# A minibinder against a Chlorobiaceae coiled coil domain-containing protein

Our target is a coiled coil domain-containing protein from Chlorobiaceae.

Here is its sequence: MRKEPEKQIAMDRTVYIQKFDRKLRSWDKEIAKLEKKADKITHTLQQRIEELKKHRENAASKTSDLLQSSEDAWLEVKSGTQQAMSDLKKAFRKAKAKFK

And here is the starting minibinder: SSDEDEDEEYDLEEYLENPEKFDEALESDDMNDPDKLINLIEQLIDQLEEIVFSMDPKDKKKLKKKRKKFLKFVNKILDKAIKLEKEEFEKHQ

Here is the predicted structure of the unmutated complex.
């Protein structure tokens, strides 16, 4: 039995397994990086959506307060309603800037 | 006129009286451009602010109807803005 051919085959297999294992670890590392990036982008998108919803709900609340206000409170509640409209507009402007 | 010759002028009172015209404007190909969509909602908000500014307590019934319709318009614009955000996100992935 020739030892040199068997040793060469065993050595070649060992080198191949080590290279393959290193490649698998590299792929796992790259997949983990991509997953973190995707999670960050998804969180940022959710955060922008929640901000728009928050300001829409505040505008709905302040216009409802205006409908229910007394004449004595009208000017103060009207000012709050106008501020809520301004805040909603600013939220949409922030969303516009992110589109670019 | 506005400082932006390329931007269309929108009329909140017209949309309040004719909600189907708002739906048609929102569904147009132009509204797939986020700048056009934001210009639309900014103009409608500005016009509602003027309505609120000019109102006195006797106008509450009119405001109630305008508020209901305006909030429906805002919801439809939010839905479209969310859709455009998701499409832009997927495009850059």
């Amino acid at each position: 039995m020739r030892k040199e051919p068997e040793k060469q085959i065993a050595m070649d297999r060992t080198v191949y397994i080590q290279k393959f294992d290193r490649k698998l670890r590299s792929w796992d590392k790259e997949i983990a990086k991509l997953e973190k990036k995707a999670d960050k982008i998804t969180h940022t998108l959710q955060q922008r959506i929640e901000e728009l919803k928050k300001h829409r709900e505040n505008a709905a609340s302040k216009t409802s307060d205006l409908l229910q206000s007394s004449e004595d409170a009208w000017l103060e509640v009207k000012s709050g309603t106008q501020q809520a409209m301004s805040d909603l507009k600013k939220a949409f402007r922030k969303a516009k800037a992110k589109f670019k | 006129s506005s400082d932006e010759d390329e931007d269309e002028e929108y009329d909140l009172e017209e949309y309040l009286e004719n909600p189907e015209k708002f739906d048609e404007a929102l569904e147009s190909d132009d509204m797939n451009d986020p700048d056009k969509l934001i210009n639309l909602i900014e103009q409608l908000i500005d016009q509602l602010e003027e309505i609120v500014f000019s109102m006195d307590p006797k106008d509450k019934k009119k405001l109630k109807k305008k508020r209901k319709k305006f909030l429906k318009f805002v919801n439809k614009i939010l839905d479209k803005a969310i859709k455009l955000e998701k499409e832009e996100f997927e495009k850059h992935q």

Every structure and outcome we discuss is a computed prediction, untested at the bench.

## Along binder helices 3 and 4

We begin with E42W, in helix 3, where the binder's glutamate lies against target K89 and forms a salt bridge with R93. Taken on its own, E42W appears to disfavor predicted binding, so the starting design remains the current lead. The mutant has no reliable modelled placement. Tryptophan probably suits this basic patch poorly because it lacks the negative charge.

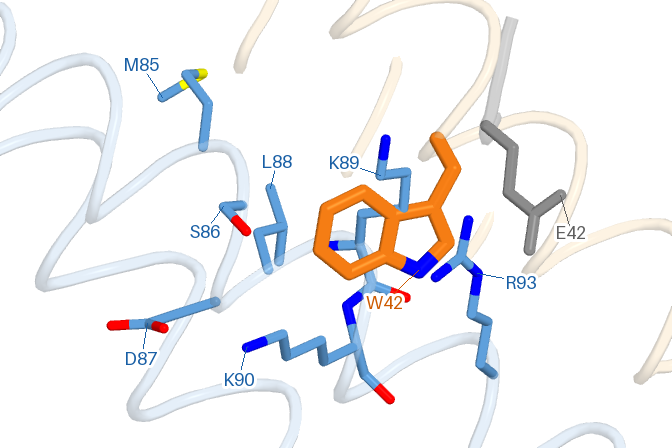
E42W near target K89 and R93, overlaid on the lead's pose, with the old side chain gray, the new one orange and target residues blue. In every panel, a dashed line is a polar contact in that particular model; the text follows the consensus of the predictions, so the two can differ.

One turn away, we try I38L. The isoleucine rests on target F92 and K96. The computed verdict is neutral, and we keep I38. Leucine holds both contacts and also reaches target R93, which suggests that one aliphatic side chain can stand in for the other.

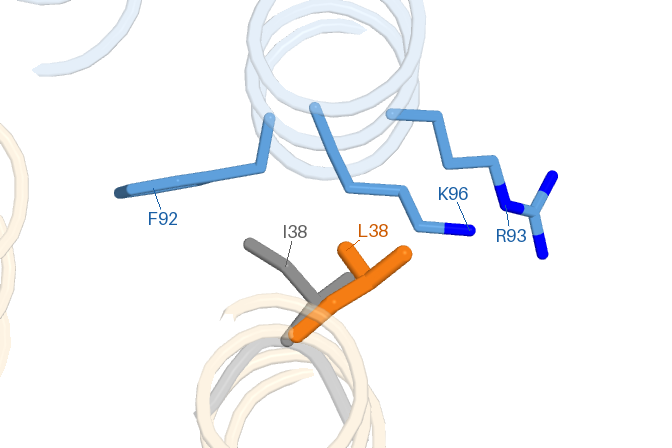
I38L beside target F92, R93 and K96.

In helix 4, R67Q replaces an arginine that hydrogen-bonds to target T63 and the backbone of A60, while leaning on T63 and S64. Against the target, R67Q makes for a worse predicted binder. Its position is uncertain, but glutamine may be too short to make the same bonds.

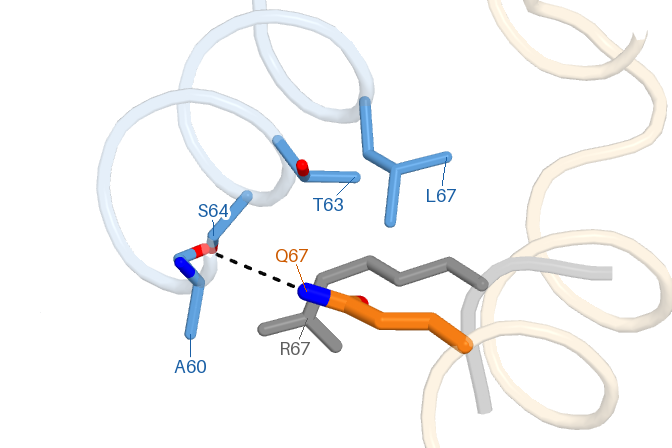
R67Q with target A60, T63 and S64.

Now consider K60T. This helix 4 lysine lies along target L67 and W74 and hydrogen-bonds to the backbone of S69. The modelled interaction suffers badly, and no dependable arrangement emerges. Lysine offers a long hydrocarbon stem with a polar tip, and threonine probably lacks the reach to replace either.

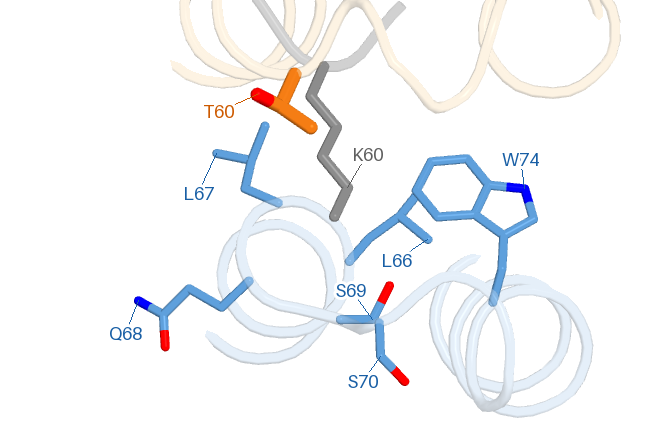
K60T overlaid on the lead's pose, near target L67, S69 and W74.

A turn along, L63R changes a leucine that meets target L66 and L67. By itself, this substitution is predicted to disfavor binding strongly. We cannot trust the mutant's contacts, but a charge pushed between leucines is likely to be costly.

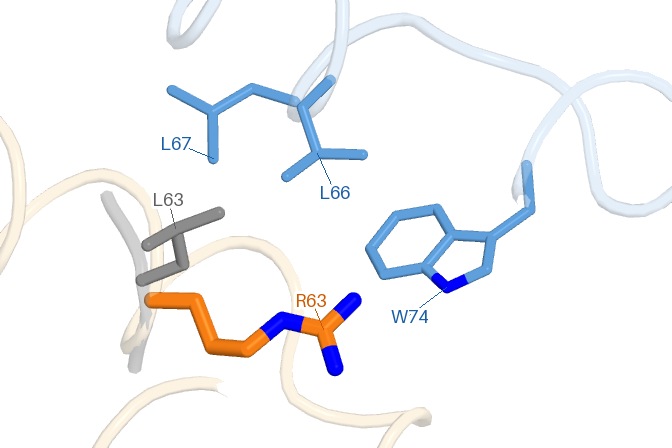
L63R overlaid on the lead's pose, near target L66, L67 and W74.

At the far end of helix 4, F89Y adds a hydroxyl to a ring touching target I41. The predicted verdict is little change, so F89 stays. Tyrosine touches I41 too, and presumably the shared ring is what matters.

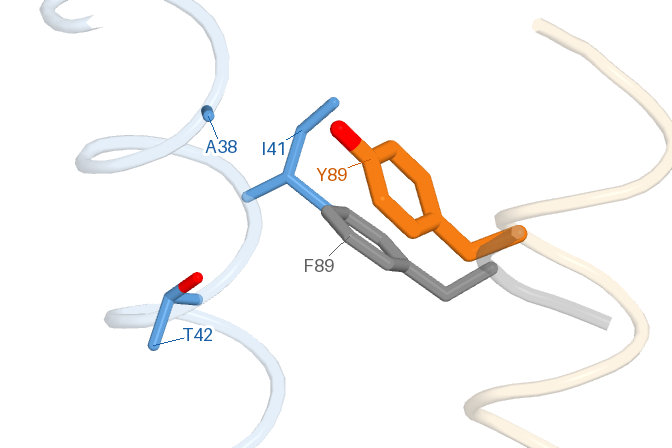
F89Y with target A38, I41 and T42.

## The connecting loop and the middle of helix 3

P57A takes us to the loop between these helices, where the proline sits against target E71 and W74. It makes for an essentially unchanged predicted binder, and we retain proline. Alanine touches the same partners, so the proline ring seems dispensable.

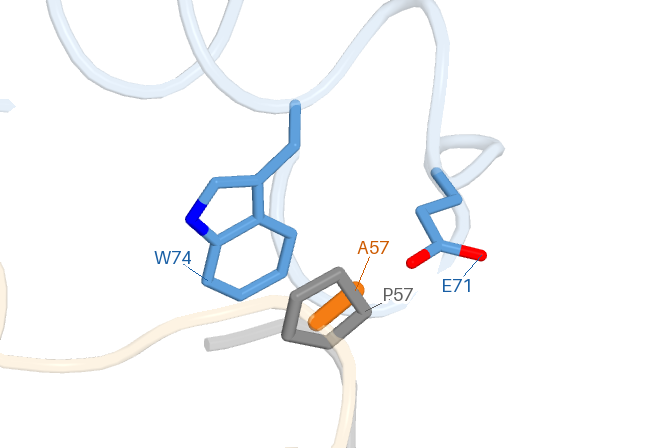
P57A beside target E71 and W74.

Back in helix 3, I45V shortens an isoleucine nestled among target M85, L88 and K89. The computed interaction with the target suffers. The mutant cannot be placed with confidence, though removing even one carbon plausibly leaves this largely hydrophobic site underfilled.

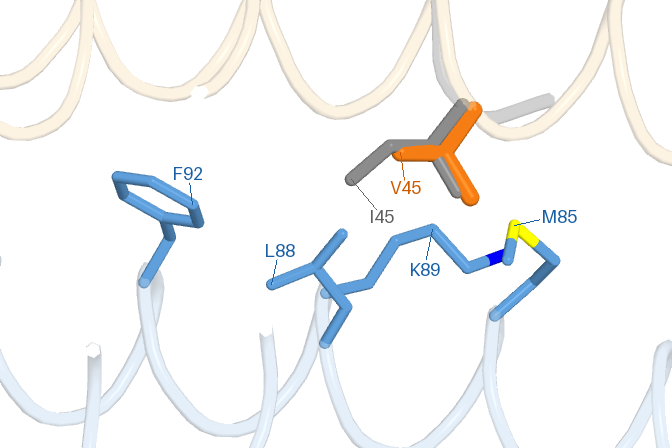
I45V among target M85, L88, K89 and F92.

With P57V, we return to the proline facing target E71 and W74. Taken alone, valine is predicted to disfavor binding. There are no trustworthy contacts to explain this. One possibility is that branching so close to the backbone strains the loop.

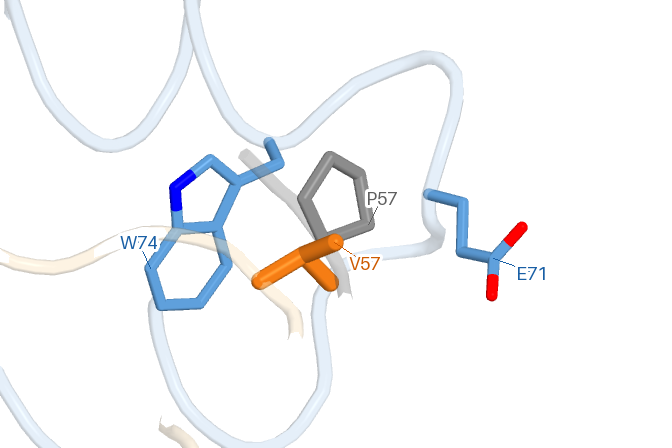
P57V next to target E71 and W74.

What about P57F, an aromatic ring in place of that same proline against target E71 and W74? The modelled verdict is neutral, leaving the current lead as it is. Phenylalanine keeps both partners and adds target S70, while binder K60 gains a hydrogen bond to the backbone of target L67. With alanine and phenylalanine both tolerated, valine's difficulty looks more like shape than size.

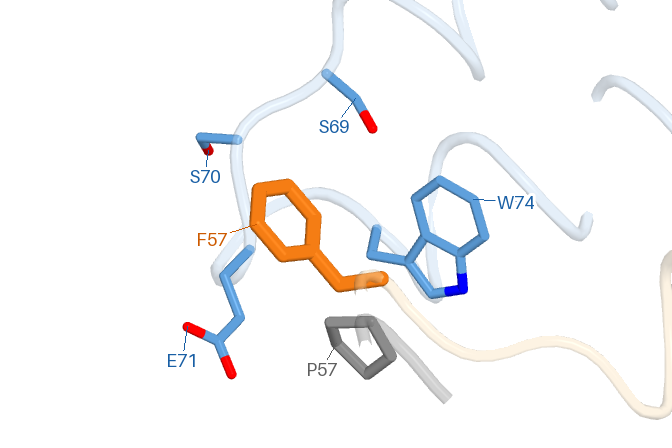
P57F with target S70, E71 and W74.

I45R revisits the isoleucine between target M85, L88 and K89. This makes for a far worse predicted binder, with no convincing fit to the target. Arginine would bring a positive charge into a greasy site beside a lysine, probably a greater disturbance than valine's smaller size.

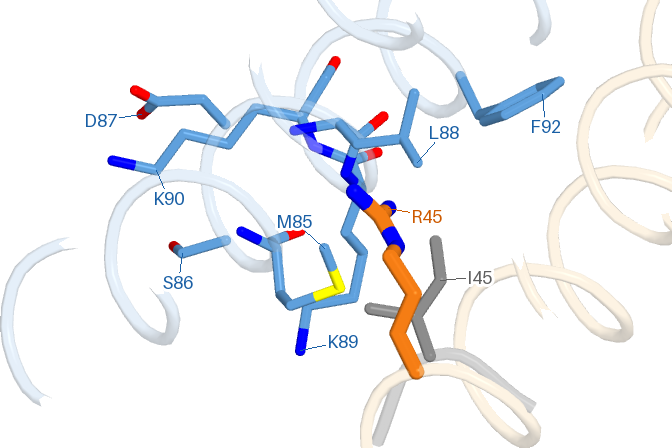
I45R overlaid on the lead's pose, near target M85, L88 and K89.

## Around target F99 and M85

A81L enlarges a helix 4 alanine that only grazes target F99. The predicted interaction benefits greatly, and this mutant becomes the current lead. Leucine now rests against F99. Elsewhere, binder I45 reaches target F92, and binder D46 settles against target K89. The likely explanation is that leucine fills a hydrophobic gap and helps seat the neighboring helix.

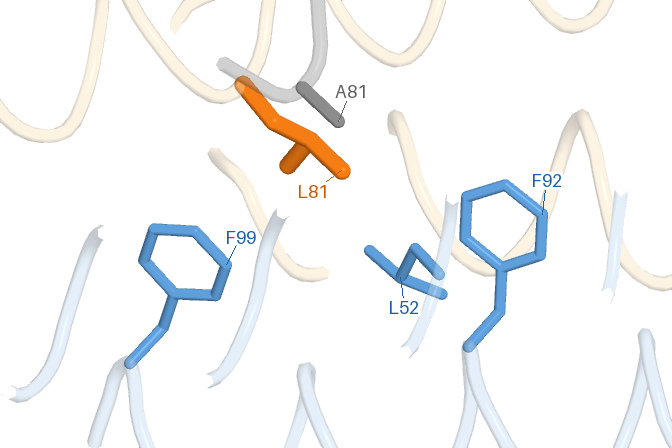
A81L with target L52, F92 and F99.

On that background, E49K reverses the charge of a helix 3 glutamate lying against target M85. Taken on its own, it appears to favor binding in the prediction, and we carry it forward. Lysine keeps M85, hydrogen-bonds to target S86 and makes a backbone hydrogen bond with Q82. Binder V52 also gains target M85, while binder F53 loses Q82. The added polar bonds may account for the gain.

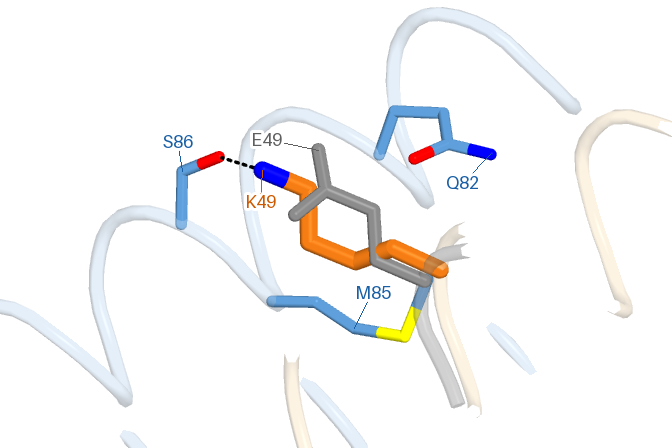
E49K beside target Q82, M85 and S86.

Next door, L48F replaces a leucine that also touches target M85. The computed verdict is a gain, so F48 joins the current lead. The ring stays on M85 while the surrounding contacts shift: binder F70 reaches target M85, and binder L78 reaches target K53. Binder V52, V74 and I77 lose target M85, R56 and F92, respectively. Aromatic rings often pair well with methionine, which may outweigh those losses.

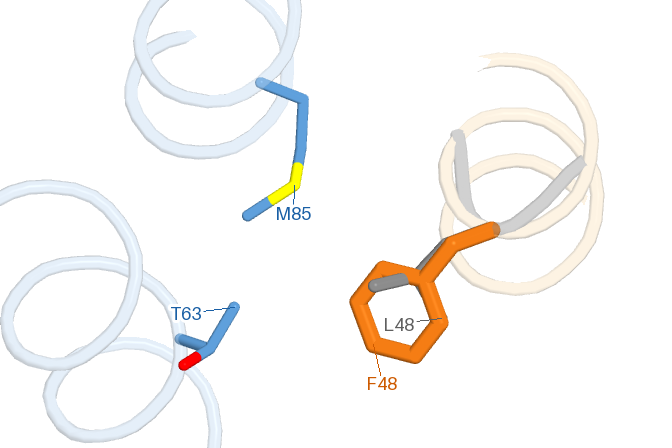
L48F with target T63 and M85.

## The outer turns of helices 3 and 4

L63Y brings us back to the helix 4 leucine on target L66 and L67. The modelled interaction suffers severely, and leucine stays. Tyrosine keeps L67 but loses L66, and binder P57 parts from target E71, although binder L78 gains target F92. Together with the arginine mutant, this suggests a snug site that resists larger, more polar side chains.

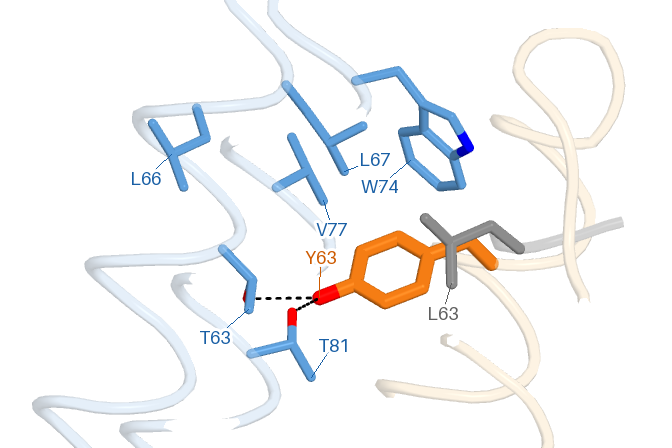
L63Y among target L66, L67 and W74.

In helix 3, I38E puts an acid where isoleucine touches target F92 and K96. On its own, it is expected to disfavor binding, and we set it aside. Glutamate contacts target R93 and K96 but gives up F92. Binder D35 trades its packing against K96 for a salt bridge, and binder L78 loses target K53. Since the tolerated leucine keeps F92, that hydrophobic contact is probably what this position needs.

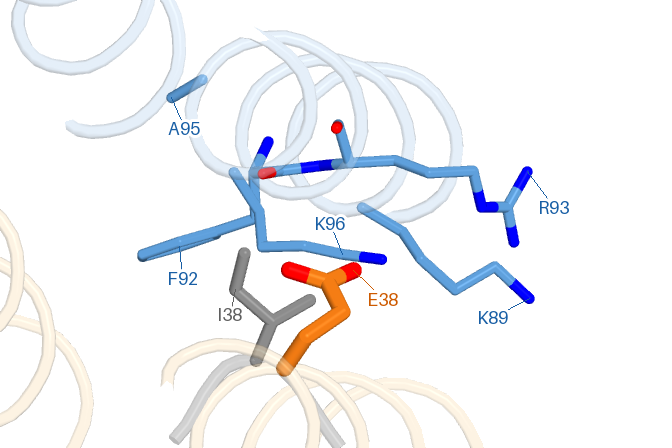
I38E near target F92, R93 and K96.

At the other end of helix 3, F53S replaces a phenylalanine whose contact in the current lead is a backbone hydrogen bond to target K78. It makes for a much worse predicted binder, with no reliable placement. That bond alone does not explain the result, since serine has the same backbone. Perhaps the ring helps hold this end of the helix in shape.

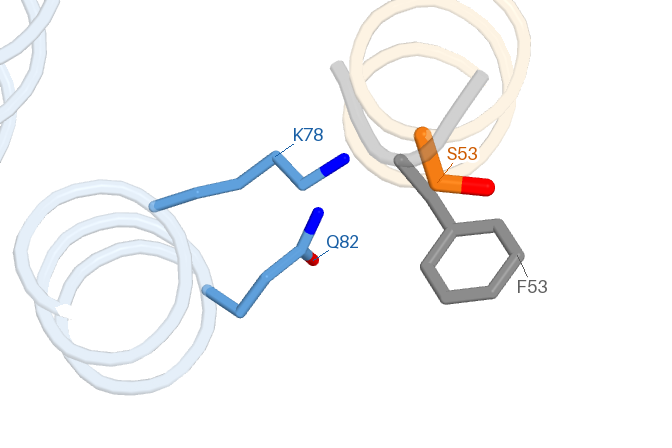
F53S overlaid on the lead's pose, near target K78 and Q82.

## The interface as a whole

The best design in the series carries A81L, E49K and L48F. It is predicted to bind far better than the start, and its interface is modelled with confidence.

Here is its sequence: SSDEDEDEEYDLEEYLENPEKFDEALESDDMNDPDKLINLIEQLIDQFKEIVFSMDPKDKKKLKKKRKKFLKFVNKILDKLIKLEKEEFEKHQ

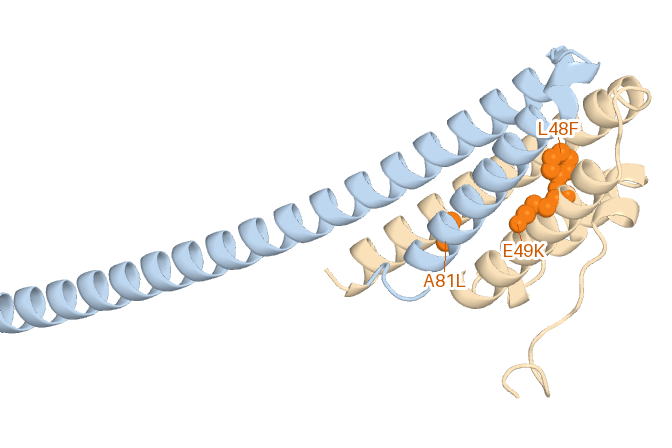
The final complex, with the target pale blue, the binder pale orange and the L48F, E49K and A81L side chains as orange spheres.

So what does this target want? The predictions favor a well-filled hydrophobic face: binder L81 against target F92 and F99, isoleucine or leucine at binder position 38 against F92, and binder I45 and F48 around target M85. Binder position 63 is best left as leucine, beside target L66 and L67.

Around that face, they favor charged side chains with reach. Binder E42 pairs with target R93, binder K49 bonds to target S86, and binder K60 and R67 extend to the target's backbone. They also favor keeping binder F53, for less obvious reasons.

There is some freedom at binder position 89, which accepts tyrosine, and at 57, which accepts alanine or phenylalanine but fares worse with valine. Beyond that, the predictions advise against putting charges in the hydrophobic sites, crowding position 63, giving up the E42 salt bridge, or shortening the side chains at 45, 60 and 67.